The target is an amino acid-binding protein from Bacillales.

Target sequence: MKLEILDSTFSVIKLSPTETVPSWATNCDVFSITRTDEELSIVCPSECLSTNGELKEVENDWKCIKVEGILDFGLTGILASLANPLAENKISIFAISTFNTDYLLVKNHSIEKAKSVLENAGHTFI

Starting binder sequence: GKRLRVFLQFRQDFDEDDPNDRAPASAILRFVDDDGNVEIVTFSATEPNAEVPDFLAFVLRFAAARAAAQ

The predicted pose of the binder on its target:
């Protein structure tokens, strides 16, 4: 696959499942928000955090790898072809599918290793 | 027939200081039909050392089976 490392650094935030989505979470070009009965999970560029309050569960310093192009609907092996090599090399991953494509987050300190692992698996970076 | 769209969110963490100590993998599937109805199914590996390829393969097989049942 052709892959792109996005310029921004991302944060992963966990809030109570009953909280209202904060306005800062959607005031950015790229974000992901997932609510379950256990959590309200937010992924966004770190610069979009505009809270002066204490966020108790925040994970900073994620980098995002975007799959270039528009992918078919339905299940494919694309996420597996990315996630499996990284997991075999003990790299923490957080993957999100969208309508058009997939996004894979890795910690900033792992981005160069992740790039090498994915290149060795047959992917290319633009 | 209705078309069922499937969206996946998947996570696996590793402790680089202790390769035997890792968090369970987790996944969220969202199934969206043509009428806009949404079903959410969540998975968590109950064993910290569960193999990621096996867990992810299971989640993907579940999603494919659900989509086929429409």

Every structure and effect described here is a computational prediction, unconfirmed by experiment.

## Trial 1: Q12K+F14L

For the Q12K+F14L variant, predicted affinity falls sharply relative to the parent sequence, here the starting design. In the parent, binder Gln12 forms a backbone hydrogen bond with target Ile93, while binder Phe14 rests against target Ala87, Lys90 and Ile91. The variant cannot be placed reliably and is dropped. Leucine may cover that patch less well, or the new lysine may be repelled by target Lys90.

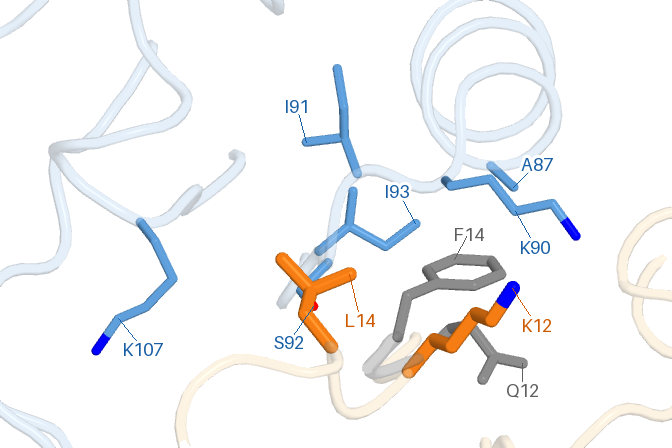
F14L and Q12K laid onto the parent's pose, with old side chains gray, new ones orange, and target residues including Ala87, Lys90 and Ile93 blue. Only one of the repeated predictions is pictured each time, with dashes for its possible hydrogen bonds; only those that persist from model to model count as bonds in the text.

## Trial 2: F14Y+P19D+R30T

F14Y+P19D+R30T is predicted to render the binder less potent at binding the target, so the parent stays. Binder Pro19 and Arg30 only graze target Lys90 and Thr34, respectively, making Phe14 the most engaged residue replaced. Tyrosine's hydroxyl may suit its largely nonpolar patch poorly, but the variant's position is uncertain and any of the substitutions could be responsible.

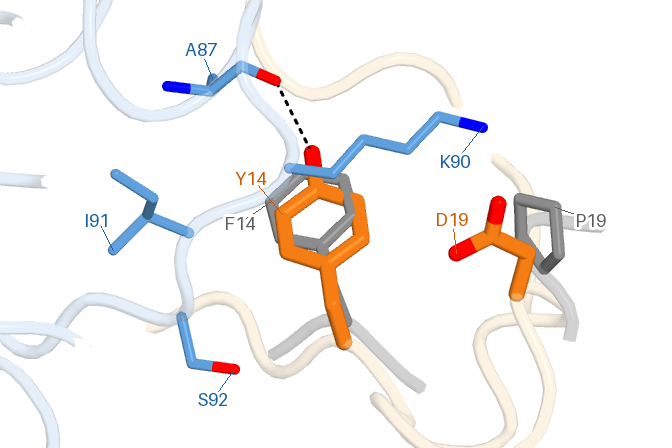
F14Y and P19D beside target Ala87, Lys90, Ile91 and Ser92.

## Trial 3: V38E

Given V38E, modelled binding stays about level. Neither valine nor glutamate at this site in the binder's third strand holds a target contact, which probably explains why a charge is tolerated. Elsewhere, binder Ile28 gains contact with target Thr36. The substitution is not kept.

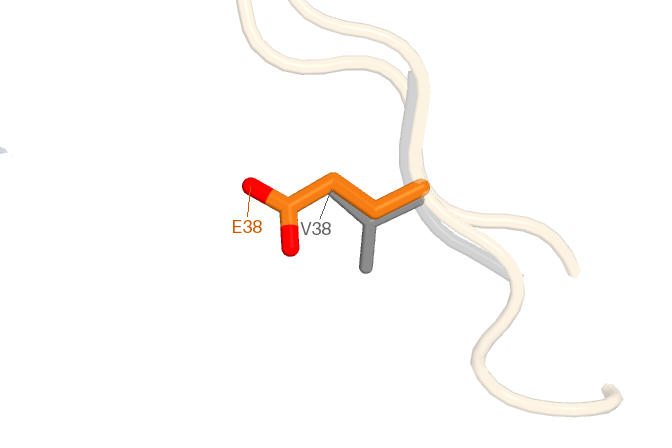
V38E, with no target residue near enough to draw.

## Trial 4: D13I+I28Y

With D13I+I28Y, the binder is predicted to underperform the parent sequence by a wide margin. Binder Asp13 originally skims target Trp62 and Ser92, and binder Ile28 skims target Thr34 and Thr36. These light contacts do not readily explain the loss, although tyrosine may be too bulky. The variant has no dependable pose and is set aside.

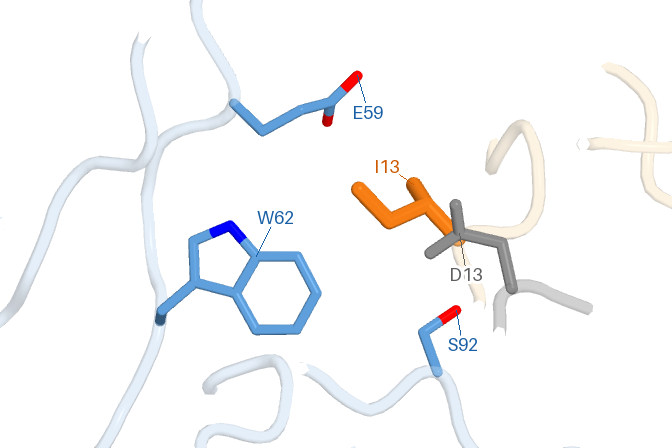
D13I near target Glu59, Trp62 and Ser92.

## Trial 5: Q9F+I28E+T42I

The bottom line on Q9F+I28E+T42I is much poorer predicted binding, and the parent stands. Binder Gln9 hydrogen-bonds to target Thr34 and lies against Phe94, while binder Ile28 and Thr42 brush target Thr36. Phenylalanine cannot supply that side-chain hydrogen bond, a plausible cost, though without a reliable model of the complex the cause remains open.

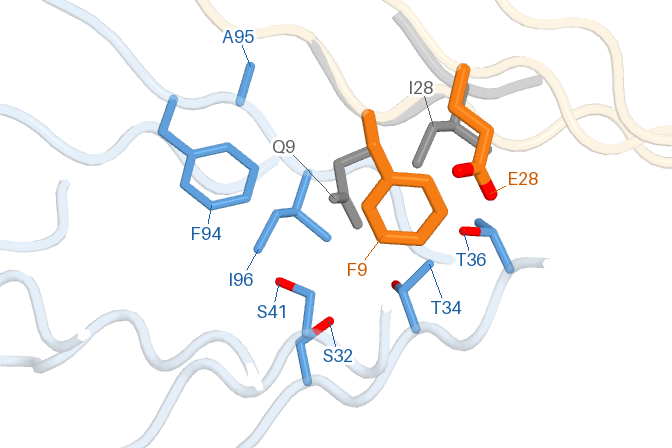
Q9F and I28E among target residues including Thr34, Thr36 and Phe94.

## Trial 6: E51S

For the E51S variant, computed affinity stays close to that of the parent sequence, which is retained. This position in the binder's helix makes no lasting target contact as glutamate or serine. A hydrogen bond appears between binder Asn20 and target Lys90, without evident benefit.

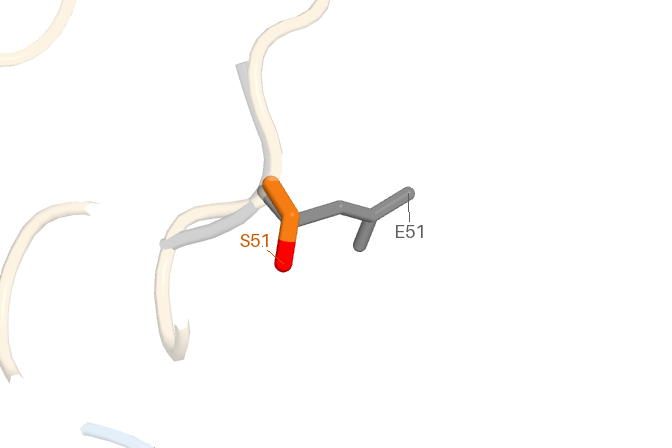
E51S, with no target residue close enough to show.

## Trial 7: Q12F+F14R

Q12F+F14R makes the binder far weaker in prediction and is discarded. The parent's Gln12 pairs with the backbone of target Ile93, and its Phe14 covers target Ala87, Lys90 and Ile91, but the variant finds no convincing placement. Arginine would bring positive charge close to Lys90, which may be unfavorable, though the new ring at position 12 could also interfere.

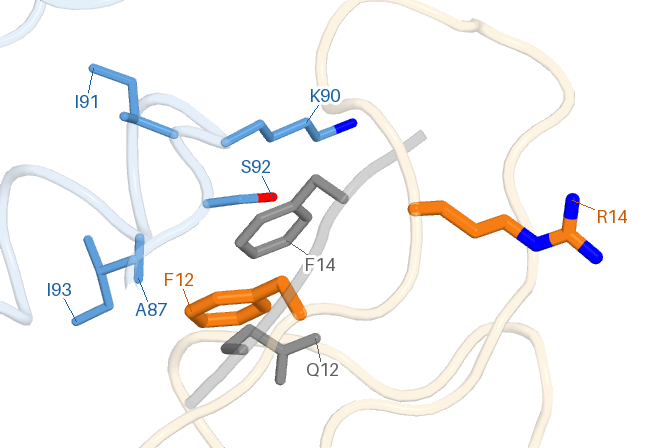
F14R and Q12F beside target Ala87, Lys90, Ile91, Ser92 and Ile93.

## Trial 8: A64S

With A64S, the binder is predicted to perform much like the parent sequence, which stays. Neither residue at this helix position engages the target steadily. Binder Arg11 and Ile28 gain contact with target Trp62 and Thr36, while binder Val52 and Leu56 lose contact with target Ala87 and Ala80. These shifts may offset one another.

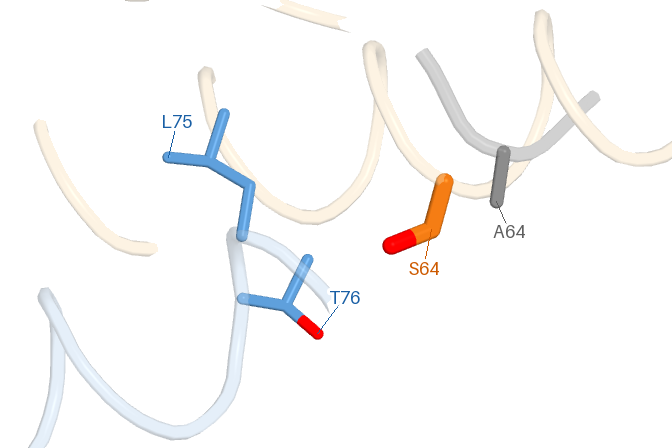
A64S with target Leu75 and Thr76.

## Trial 9: R11I+E16F

R11I+E16F comes down to much poorer modelled binding and is not kept. Binder Arg11 forms a salt bridge with target Glu59 and leans on Phe94, whereas binder Glu16 hardly reaches target His109. Isoleucine cannot replace the charge pairing, which probably contributes, but the variant's pose is unresolved and E16F may add to the loss.

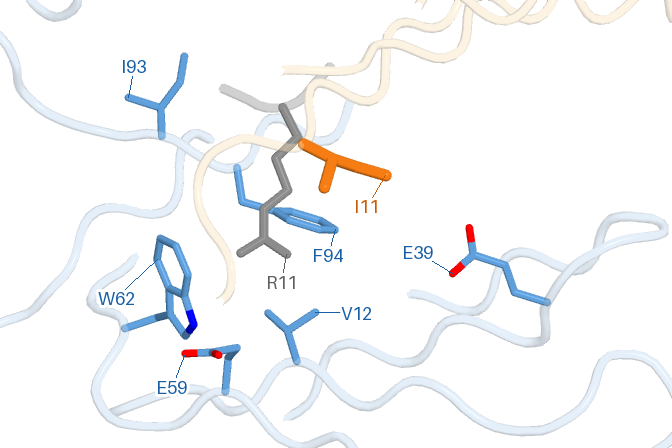
R11I facing target residues including Glu59, Trp62 and Phe94.

## Trial 10: F10Y+A50G

For the F10Y+A50G variant, predicted affinity rises, and it becomes the parent sequence. Binder Tyr10 keeps phenylalanine's contact with target Ile93 and its backbone hydrogen bond with Ala95, while position 50 remains without a steady partner. Binder Ile28, Asn49 and Leu60 gain contacts with target Thr36, Lys90 and Thr76, respectively. A subtle reseating may explain the improvement, but neither substitution can be credited alone.

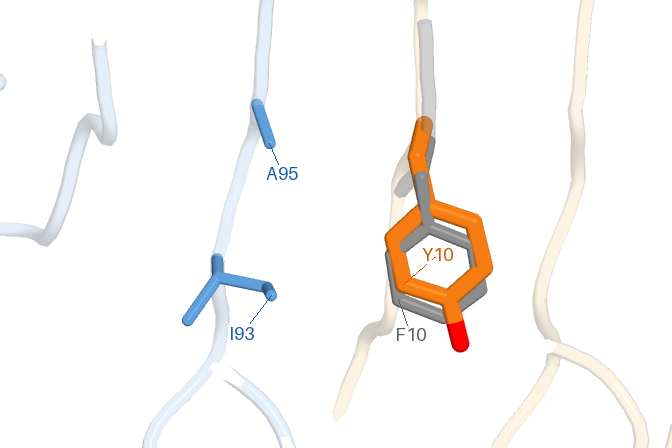
F10Y next to target Ile93 and Ala95.

## Trial 11: F7I+F14E

Given F7I+F14E, computed binding drops steeply, and the parent is retained. Binder Phe7 lies against target Thr98 and Phe99 toward one end of the paired strand, and binder Phe14 against target Ala87, Lys90 and Ile91 beyond the other. Removing both rings probably costs nonpolar contact at each end, and no trustworthy pose remains.

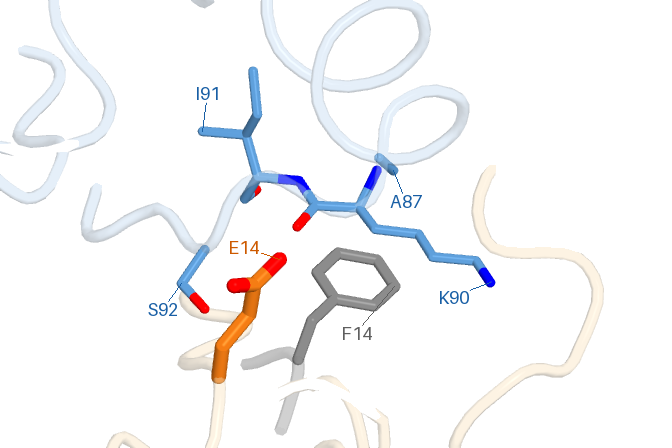
F14E laid onto the parent's pose, with target Ala87, Lys90, Ile91 and Ser92.

## Trial 12: F14V+I28Q+V52Y

With F14V+I28Q+V52Y, the binder falls far short of the parent sequence in predicted binding and is dropped. Valine has less reach than Phe14, glutamine makes position 28 polar where it meets target Thr34 and Thr36, and tyrosine adds bulk near target Ala87. Each could hurt, and the variant's placement is too uncertain to distinguish them.

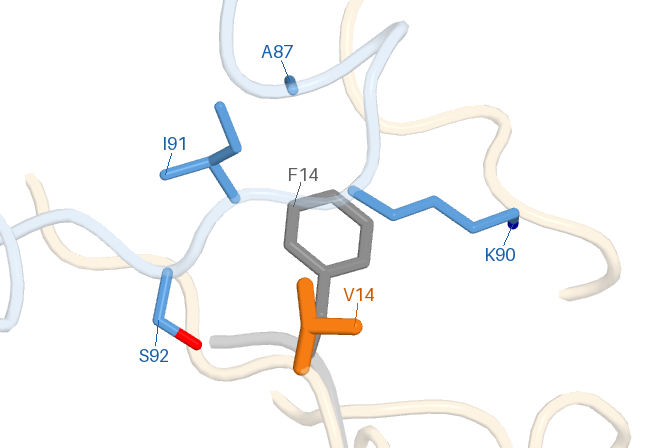
F14V beside target Ala87, Lys90, Ile91 and Ser92.

## Trial 13: E51S

The verdict on E51S, now in the parent carrying F10Y+A50G, is that predicted binding is essentially unaffected. Again neither side chain has a stable target partner, suggesting that this charge matters little by itself. The parent is unchanged.

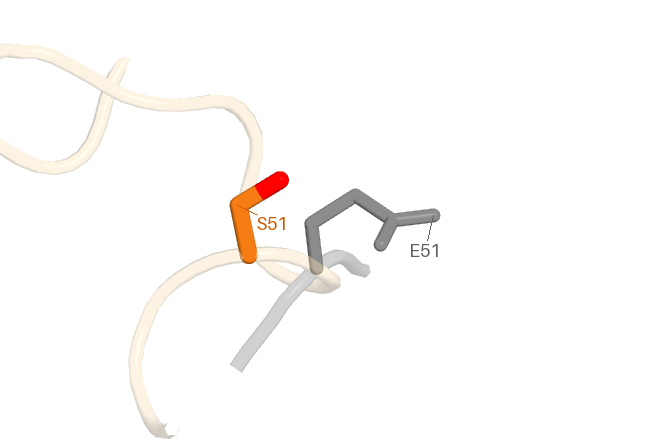
E51S, with no target residue within drawing range.

## Trial 14: R11L+I28V

For the R11L+I28V variant, modelled affinity falls, so the parent stays. Binder Leu11 still meets target Phe94 but loses the salt bridge to Glu59, and binder Val28 reaches target Thr36 but no longer Thr34. Binder Asp13 gains a hydrogen bond to target Ser92. Together with trial 9, this suggests that nonpolar contact cannot stand in for Arg11's charge, although neither trial isolates it.

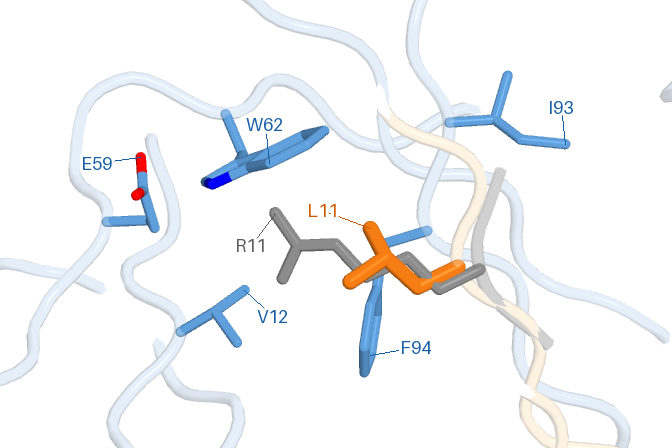
R11L facing target residues including Glu59, Trp62 and Phe94.

## Trial 15: P24K+E51S+R61D

P24K+E51S+R61D is predicted to render the binder more potent at binding the target, and all three are carried forward. None of these positions contacts the target steadily, before or after. However, binder Tyr10 now rests on target Ala95, and binder Gln12 meets target Ala87 and hydrogen-bonds to the backbone of Ala83. Binder Asn49 and Leu60 let go of target Lys90 and Thr76.

The effect appears indirect. Replacing a proline might regularize the binder's second strand, but that is untested alone, and E51S by itself is neutral.

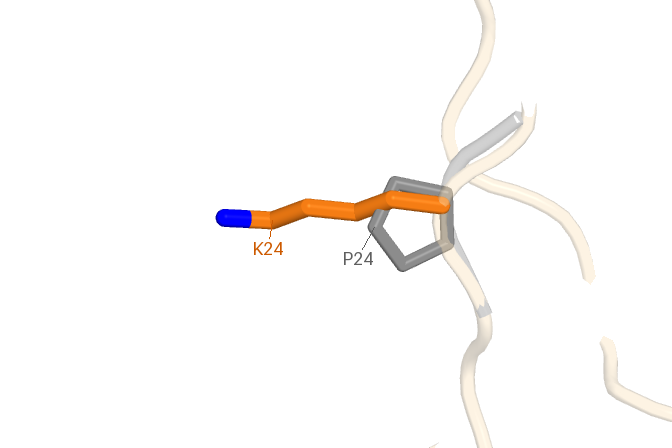
P24K, with no target residue near enough to draw.

## Trial 16: Y10D+Q12N+L60V

Given Y10D+Q12N+L60V, expected binding drops sharply, and the parent stands. Aspartate puts a charge where binder Tyr10 meets nonpolar target Ile93 and Ala95. Asparagine may be too short for Gln12's hydrogen bonds to the target backbone at Ala83 and Ile91, and valine may not reach target Leu75. With no reliable pose, these remain inferences.

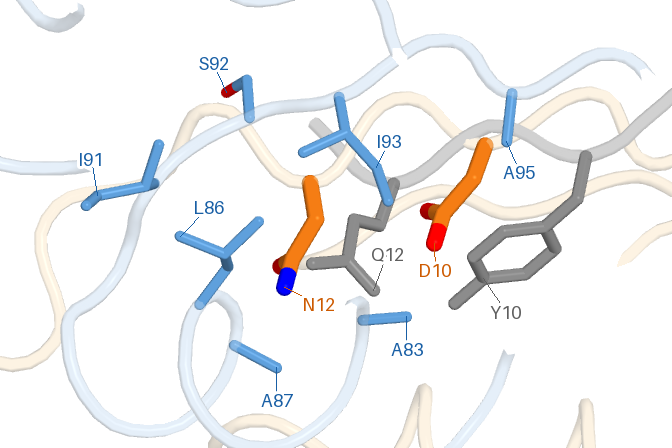
Q12N and Y10D laid onto the parent's pose, near target residues including Ala83, Ile91, Ile93 and Ala95.

## Trial 17: Y10M+Q12W

With Y10M+Q12W, the binder is predicted to underperform the parent sequence and is not kept. Backbone pairing survives at both positions, but binder Met10 loses the ring's packing against target Ile93 and Ala95. Binder Trp12 spreads over target Ala83, Ala87, Ser92 and Ile93, keeping the hydrogen bond to Ile91 but losing that to Ala83. Binder Pro53 also parts from target Asn84. The added bulk apparently does not repay these losses.

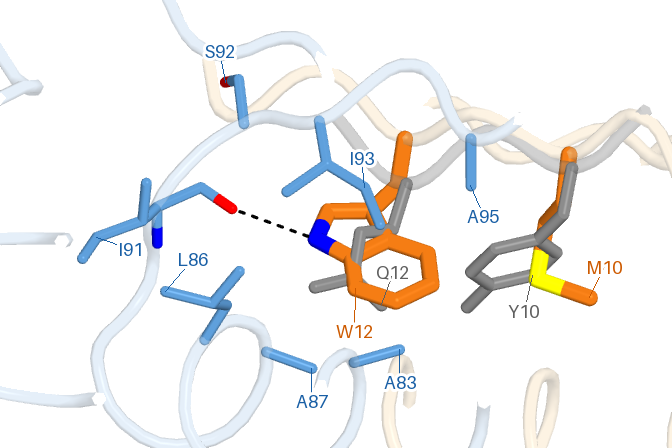
Q12W and Y10M among target residues including Ala83, Ala87, Ile93 and Ala95.

## Trial 18: E47I

The bottom line on E47I is improved predicted binding, and it is kept. Neither residue at this site in the binder's third strand holds a target contact, and binder Leu8 loses contact with target Leu75, so the contacts do not explain the gain. Isoleucine's preference for strands may help the binder's own fold.

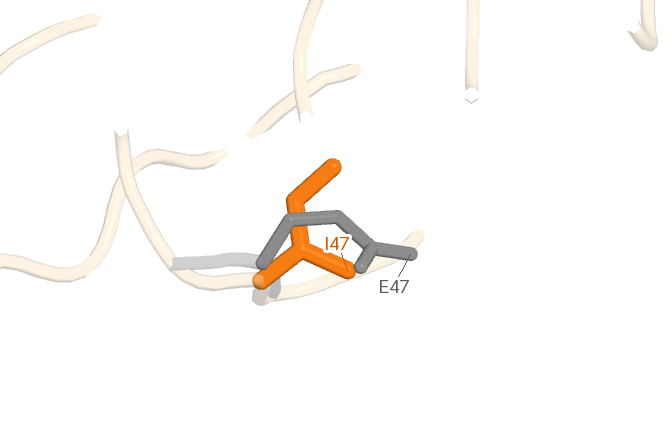
E47I, with no target residue close enough to show.

## The final design

The best design carries F10Y+P24K+E47I+A50G+E51S+R61D. Its predicted binding is far better than that of the starting design, and its interface is modelled with confidence.

Final binder sequence: GKRLRVFLQYRQDFDEDDPNDRAKASAILRFVDDDGNVEIVTFSATIPNGSVPDFLAFVLDFAAARAAAQ

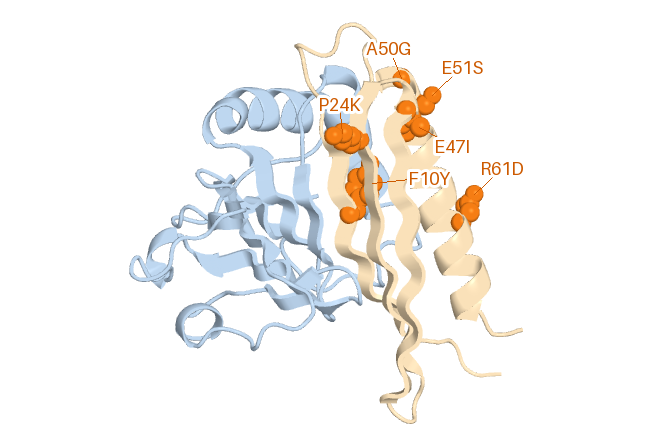
The whole final complex, with the target pale blue, the binder pale orange, and side chains that differ from the start as orange spheres.

## What this target wants

The predictions favor a binder strand whose positions 8, 10 and 12 pair with the target backbone at Ser97, Ala95 and Ile93. Aromatic rings flank this pairing: binder Phe7 against target Thr98 and Phe99, and binder Phe14 against target Ala87, Lys90 and Ile91. Position 10 also favors a ring, beside target Ile93.

The preferred polar side chains have specific partners: binder Gln9 with target Thr34, Arg11 with target Glu59, and Gln12 with the target backbone at Ala83 and Ile91. Nonpolar binder Leu8, Val52, Pro53 and Leu56 cover the target helix from Leu79 to Ala87, while binder Ile28 meets target Thr34 and Thr36.

The predictions argue against replacing Phe14, removing the charge at 11 or the ring at 10, or exchanging Gln12 or Ile28, although all these changes come bundled with others. They favor preserving this core and exploring conservative substitutions within it, along with positions outside the interface.